# A nanobody against a TetR/AcrR family regulator

A phenylalanine on one of the target's helices is the landmark of this site, and the starting nanobody gathers its own aromatic rings around it. The target is a TetR/AcrR family transcriptional regulator from Actinomycetota. All the structures are models, and every verdict on binding is a prediction drawn from them, with nothing measured.

Target sequence: MKASDETSGSEGDSAASKAGRKRSEQSRLAILQAAFSLFAASGLQSLTIEGIAAEAGVGKQTIYRWWPSKAHVLMEAVAVNAELLVSTEDRGSFELDLRAFLTQSFDIGRTSGVRELLAALMGQAQVDPAFGVDFREQFLLRRRDALAVIVDRARARGDFPDGIRPGTLADVVFGVIWYRVLATGVDPDDALVDELTGMLAGGR

Starting nanobody: QVQLVESGGGLVQAGGSLRLSCAASGFPISFFYMYWYRQAPGKEREWVAAINNIGSRTEYADSVKGRFTISRDNAKNTVYLQMNSLKPEDTAVYYCYVKPFLEYWGQGTQVTVSA

Predicted starting complex, target first:
Amino acid sequence: MKASDETSGSEGDSAASKAGRKRSEQSRLAILQAAFSLFAASGLQSLTIEGIAAEAGVGKQTIYRWWPSKAHVLMEAVAVNAELLVSTEDRGSFELDLRAFLTQSFDIGRTSGVRELLAALMGQAQVDPAFGVDFREQFLLRRRDALAVIVDRARARGDFPDGIRPGTLADVVFGVIWYRVLATGVDPDDALVDELTGMLAGGR
Amino acid sequence: QVQLVESGGGLVQAGGSLRLSCAASGFPISFFYMYWYRQAPGKEREWVAAINNIGSRTEYADSVKGRFTISRDNAKNTVYLQMNSLKPEDTAVYYCYVKPFLEYWGQGTQVTVSA
Repeated sequence: MKASDETSGSEGDSAASKAGRKRSEQSRLAILQAAFSLFAASGLQSLTIEGIAAEAGVGKQTIYRWWPSKAHVLMEAVAVNAELLVSTEDRGSFELDLRAFLTQSFDIGRTSGVRELLAALMGQAQVDPAFGVDFREQFLLRRRDALAVIVDRARARGDFPDGIRPGTLADVVFGVIWYRVLATGVDPDDALVDELTGMLAGGR
Repeated sequence: QVQLVESGGGLVQAGGSLRLSCAASGFPISFFYMYWYRQAPGKEREWVAAINNIGSRTEYADSVKGRFTISRDNAKNTVYLQMNSLKPEDTAVYYCYVKPFLEYWGQGTQVTVSA
């Protein structure tokens, strides 16, 4: 796996506007870093907006400009982390792309404390309807969109399997991921990745 | 503040070995992939090795595969690069790299391999 340093910017903006957005984006990422580091050190219960602000070197109002709660900050931190760590690069085939996606997705869930955080966020989404909307739109949909990059490429290339709709394939992928996050204490292994990849990409 | 500090570089004869260390502070590396890069004089920085957050998967550039081993000790917040069978072509400044949410590079450690 290689580090990617892709930069995409909108053309046409003034230099002052680009500088302002860069500084604002750096503050946003600093807040996410602070929240995740503090969560890792002391857990979700100990985390406060005040603590995040202090660690990130910003005022509380700066955080509230982007996020209504610490749960929203952590949800975004995990979403950004997943986007950086789970590759959608073209590896030459649907099978290879899917295998990498599954492997890297399971590795995130095996990180100490992350499975528990994801389970807590999903639990909150079930009991708090407003947070639930945000969780589905700002986290779950983003993960499905990432898989859609791989699926759309495979359909265009002609190696997406017959006999399964893209939406059904996504439901199976994320269904297994969330089952392991929510229901089991058993870490996924290479056999599970092999079996899912064979089932979903094998074309039988 | 996030810092990455490399150590262990030096001068070594071809065929020799070195072990580089990267000590991280200001964040727990256990949540992130860690990377080694290198830059020879007059060349672009190139990727060398990567290791996932828990240490169960590693990847290597073709030019170092079989000779270099990346590892991590999450309890010590440290990443290592064991470099064996060194060649003059491995001469470079070696950098530790991570992008948790912001991009961080170490200051680098020089490795010089003499013929």

Residues are numbered sequentially along each chain, without an antibody numbering scheme. The landmark is target F36, met by the binder's F31 and F32 from CDR1 and F101 from CDR3, while CDR2 lies against a more polar patch around target D107 and T111. Each step makes one replacement in the binder and is compared with the working design, the best one up to that point.

## Step 1: N53Q

Following N53Q, the binder is predicted to hold the target more tightly. In CDR2, N53 makes a hydrogen bond to target T111. Glutamine keeps that bond, adds one to the backbone of target D107, and packs against L85, D107 and T111. The extra methylene probably lets the same amide reach partners that asparagine cannot. Q53 enters the working design.

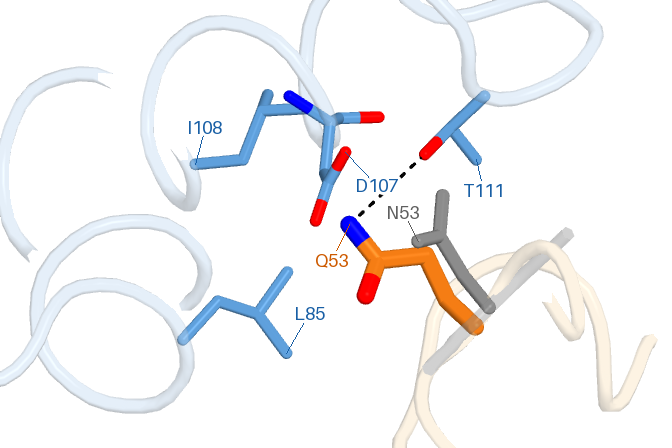
N53Q near target L85, D107 and T111, with the old side chain in gray, the new one in orange and target residues in blue. In every panel, a dashed line is a polar contact in that particular model; a bond that most other predictions lack is treated as absent in the text.

## Step 2: P28S

With P28S, predicted binding suffers. The CDR1 proline rests against target S37 and A40, whereas the serine variant cannot be placed with confidence. The ring may supply both a small nonpolar surface and a restraint on the loop. P28 stays.

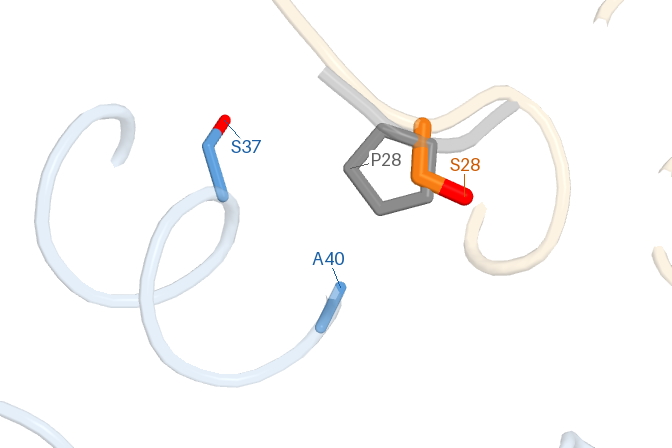
P28S beside target S37 and A40.

## Step 3: Y33N

Modelled binding of the target improves after Y33N. The CDR1 tyrosine packs against target L85, while asparagine only grazes L84 and L85. The contacts do not explain the gain, though the large ring may have been awkward to accommodate. N33 is carried forward.

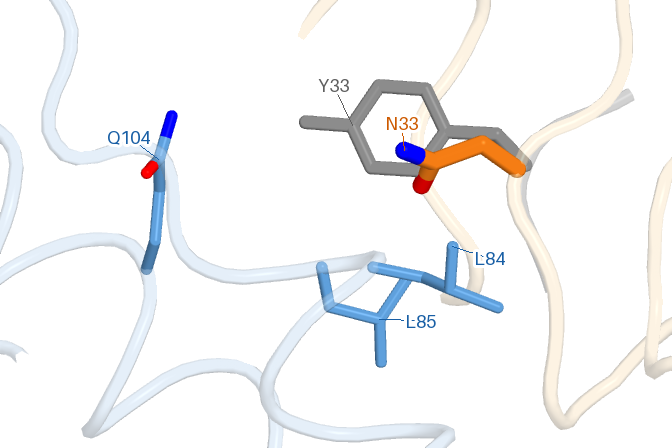
Y33N with target L84, L85 and Q104.

## Step 4: F101W

Following F101W, the binder is expected to bind far less tightly. F101 of CDR3 sits in a largely hydrophobic pocket formed by target L29, L32, Q33, F36, A77 and V80. Tryptophan yields no reliable pose, which suggests that the pocket selects for shape and that the larger indole fits poorly. F101 is retained.

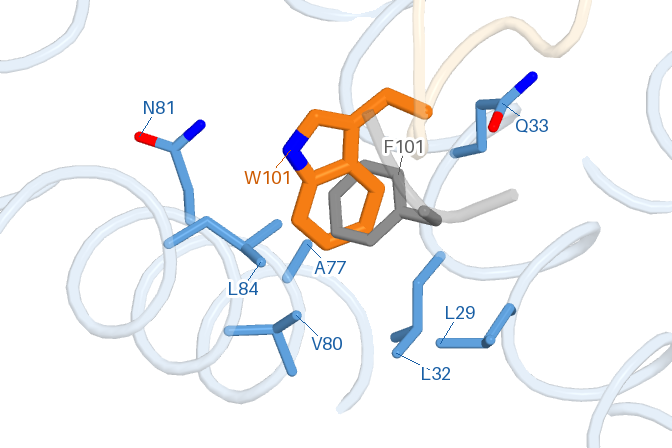
F101W among target L29, L32, Q33, A77 and V80.

## Step 5: F31Y

As for F31Y, predicted binding is essentially unaffected. F31 of CDR1 packs against target F36, A40, T111 and V114, and its backbone hydrogen-bonds to target N81. Tyrosine preserves all of this and also reaches target S112, touching it and bonding to its backbone. The new bond may only repay the cost of taking a hydroxyl out of water. The working design keeps F31.

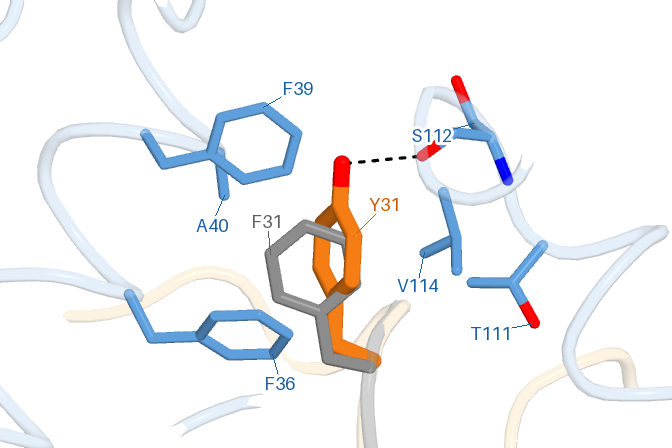
F31Y with target F36, A40, T111, S112 and V114.

## Step 6: F101L

Computed binding deteriorates sharply after F101L. In place of a ring seated between target L29, F36, V80 and their neighbours, we have a variant with no trustworthy pose. Leucine is hydrophobic but smaller and branched, so the pocket appears to ask for more than a greasy side chain. Phenylalanine stays.

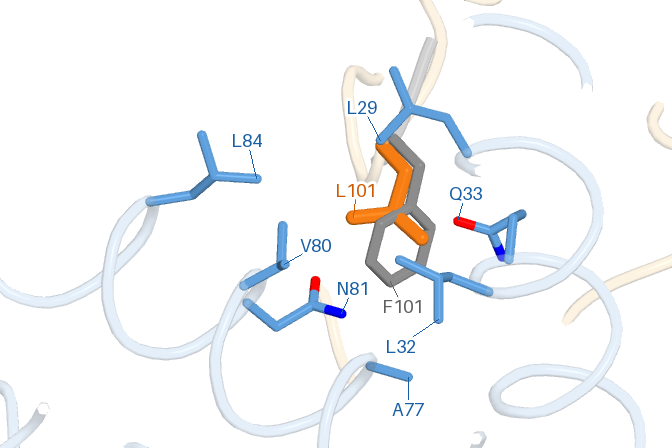
F101L among target L29, L32, Q33, A77 and V80.

## Step 7: I54T

Following I54T, the binder is predicted to bind much more weakly. I54 of CDR2 packs against target D107 and R110, and the threonine variant has no dependable placement. Charged residues have aliphatic stems that a nonpolar neighbour can cover, and the shorter, more polar threonine presumably does this less well. I54 is kept.

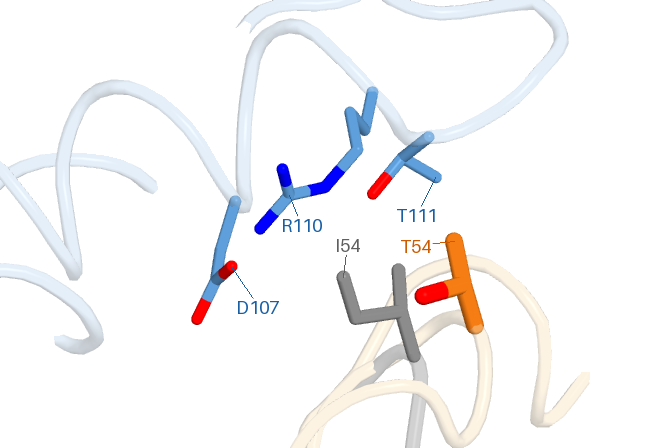
I54T beside target D107, R110 and T111.

## Step 8: R57L

With R57L, predicted binding suffers badly. In the current model, R57 of CDR2 only brushes target T103 and D107, yet leucine leaves the complex without a convincing pose. Such light contact hardly explains the loss. The arginine does form a salt bridge with D107 in the starting model, so its charge may matter. R57 remains.

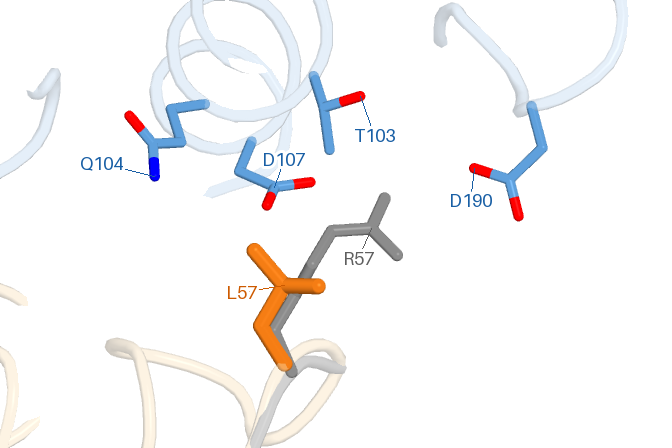
R57L, laid onto the earlier design's pose, near target T103, D107 and D190.

## Step 9: P28T

Modelled binding deteriorates after P28T. Where proline packs against target S37 and A40, threonine just grazes A40. Both serine and threonine now fall short, consistent with a preference for proline's compact, rigid ring over a small hydroxyl-bearing side chain. P28 is again retained.

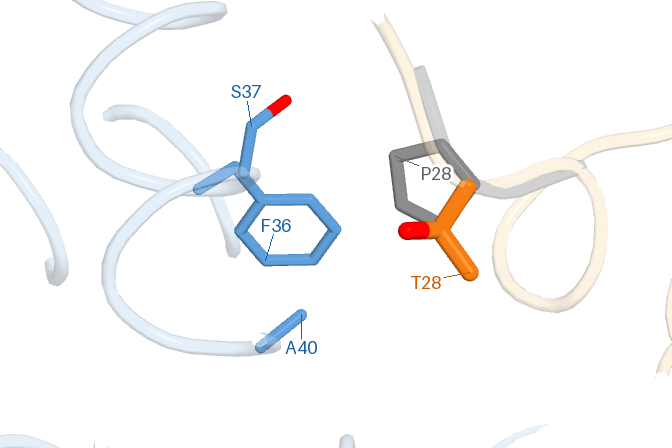
P28T with target F36, S37 and A40.

## Step 10: F32Y

Following F32Y, the binder is expected to hold the target far less tightly. F32 of CDR1 lies against target F36, and the tyrosine variant cannot be positioned reliably. The hydroxyl tolerated at binder position 31 may find neither room nor a partner one residue along. F32 stays.

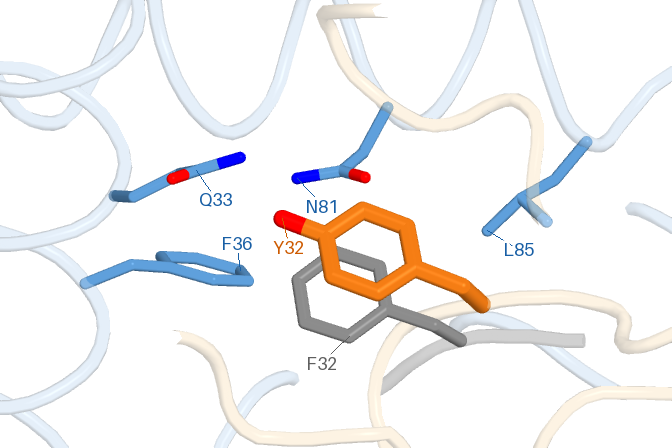
F32Y near target Q33, F36, N81 and L85.

## Step 11: G26S

In the case of G26S, predicted binding is about the same. Glycine and serine both make only glancing contact with target S37, so this CDR1 position seems to lie at the rim of the interface. The working design keeps G26.

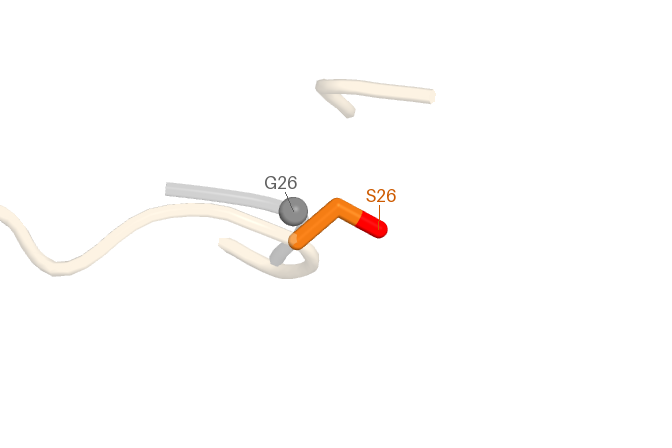
G26S, with no target residue close enough to be drawn.

## Step 12: L102G

Computed binding falls steeply after L102G. This CDR3 leucine packs against target Q26 and L29, and with glycine no pose is credible. Removing the side chain gives up nonpolar cover for L29 and may also loosen the backbone beside the binder's F101. L102 is kept.

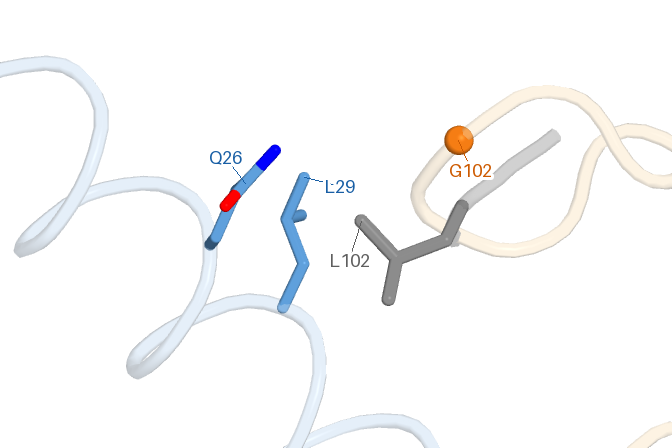
L102G, laid onto the earlier design's pose, beside target Q26 and L29.

## Step 13: F101I

Following F101I, the binder is predicted to bind less tightly, though the loss is smaller than with tryptophan or leucine. Isoleucine still touches target L29, L32, Q33, A77 and V80, and its backbone gains a hydrogen bond to Q33. However, it loses target F36, and the backbone bond from the binder's F31 to target N81 also disappears. The pocket again seems best matched by a phenyl ring, and F101 stays.

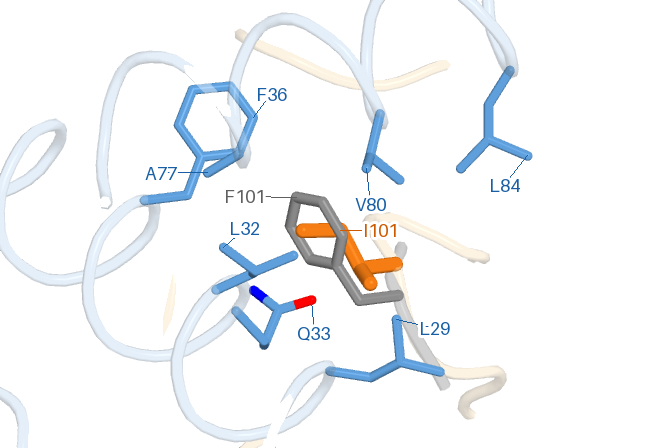
F101I among target L29, L32, Q33, F36, A77 and V80.

## Step 14: P100G

With P100G, predicted binding improves greatly. The CDR3 proline packs against target Q33, whereas glycine makes only faint contact with target L84, and the binder's F32 stops packing against target F36. These lost contacts cannot account for the gain. One possibility is that glycine permits backbone angles that proline forbids, letting the loop seat F101 with less strain. G100 joins the working design.

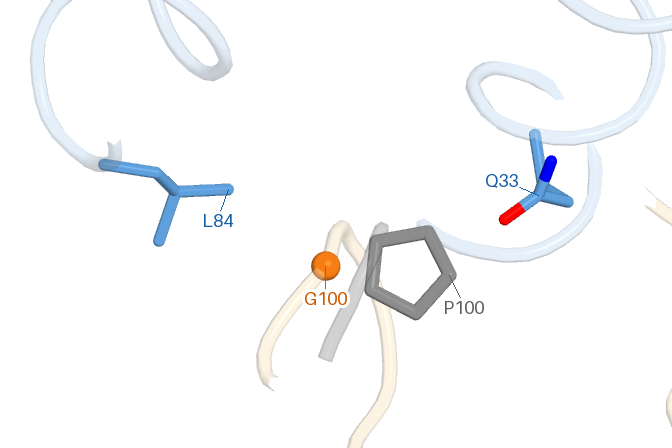
P100G with target Q33 and L84.

## Step 15: F101L

Modelled binding deteriorates sharply after F101L, now made alongside G100. This time leucine can be placed, touching target L32, Q33, F36 and V80, but it misses L29 and A77, which phenylalanine reaches. Since leucine keeps F36 and still fares poorly, the fit across the whole pocket probably matters more than any single contact. F101 remains.

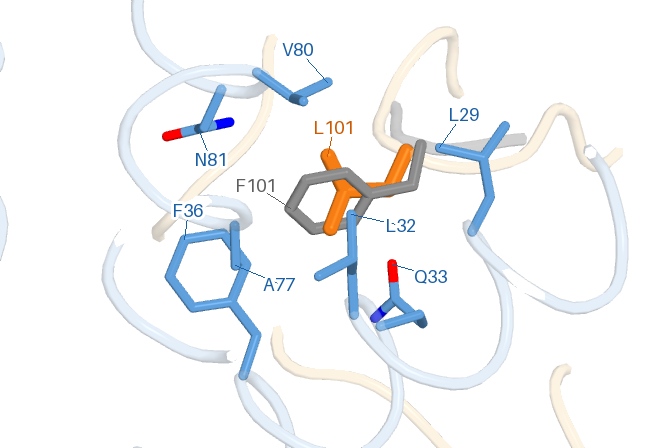
F101L among target L29, L32, Q33, F36, A77 and V80.

## Step 16: R57K

Following R57K, the binder is expected to bind less tightly. In the present working design, R57 packs against target T103 and forms salt bridges with D107 and D190, despite the like charge of target R110 nearby. Lysine loses the packing and the bridges and lies near another positive residue, target R91. A new contact between the binder's F101 and target N81 does not make up the difference. Arginine's longer reach and broad guanidinium group appear to count as well as its charge, so R57 stays.

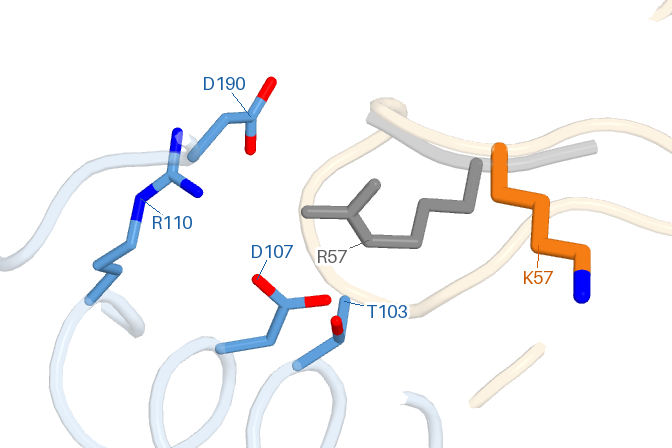
R57K with target T103, D107, R110 and D190.

## Step 17: R57E

As for R57E, predicted binding suffers severely, and the variant has no well-defined pose. Glutamate puts a negative charge where arginine pairs with target D107 and D190, so repulsion is a likely contributor. Leucine's large loss and lysine's smaller one also fit a site that favors a positive charge. R57 is retained.

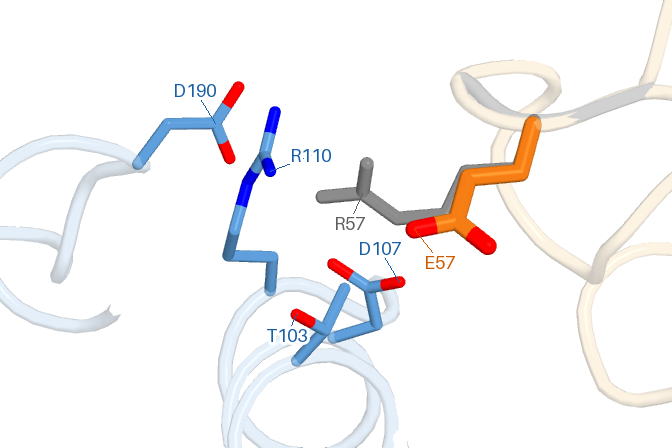
R57E, laid onto the earlier design's pose, near target T103, D107, R110 and D190.

## Step 18: I54F

Computed binding drops heavily after I54F. Isoleucine now packs against target D107, R110 and T111, while phenylalanine gives no secure placement. Taken with the threonine result, this suggests a spot suited to a medium-sized aliphatic side chain. I54 is kept.

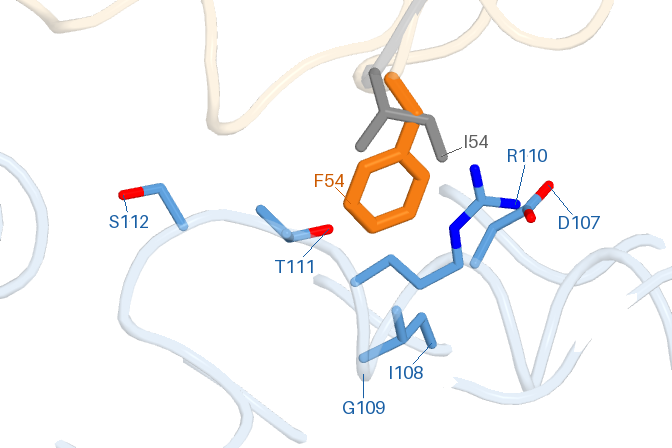
I54F beside target D107, R110 and T111.

## The resulting design

The best design overall comes from step 14 and carries Y33N, N53Q and P100G. It is predicted to bind far better than the starting nanobody, and its interface is modelled with confidence.

Final nanobody: QVQLVESGGGLVQAGGSLRLSCAASGFPISFFNMYWYRQAPGKEREWVAAINQIGSRTEYADSVKGRFTISRDNAKNTVYLQMNSLKPEDTAVYYCYVKGFLEYWGQGTQVTVSA

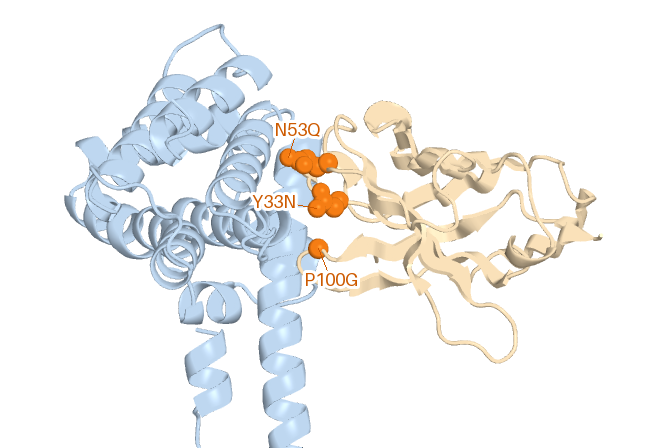
The whole final complex, with the target in pale blue, the binder in pale orange and the side chains that differ from the start as orange spheres.

## What this target wants

The predictions favor phenylalanine at binder position 101, filling the pocket of target L29, L32, Q33, F36, A77 and V80, with leucine at 102 covering L29 and glycine preferred to proline at 100. In CDR1 they favor proline at 28 against target S37 and A40, and an aromatic ring at 31, phenylalanine or tyrosine, against target F36 and V114. Asparagine is preferred to tyrosine at 33, while 26 accepts glycine or serine.

On the polar side, the models favor glutamine at binder position 53, bonding to target T111 and the D107 backbone, isoleucine at 54 against target D107 and R110, and arginine at 57 bridging target D107 and D190. The binder's N52 also bonds to D107, though it is never varied.

The predictions argue against tryptophan, leucine or isoleucine at 101, glycine at 102, serine or threonine at 28, threonine or phenylalanine at 54, and leucine, glutamate or even lysine at 57. Tyrosine at 32 is also disfavored, although that is tested only before P100G, when F32 still packs against the target.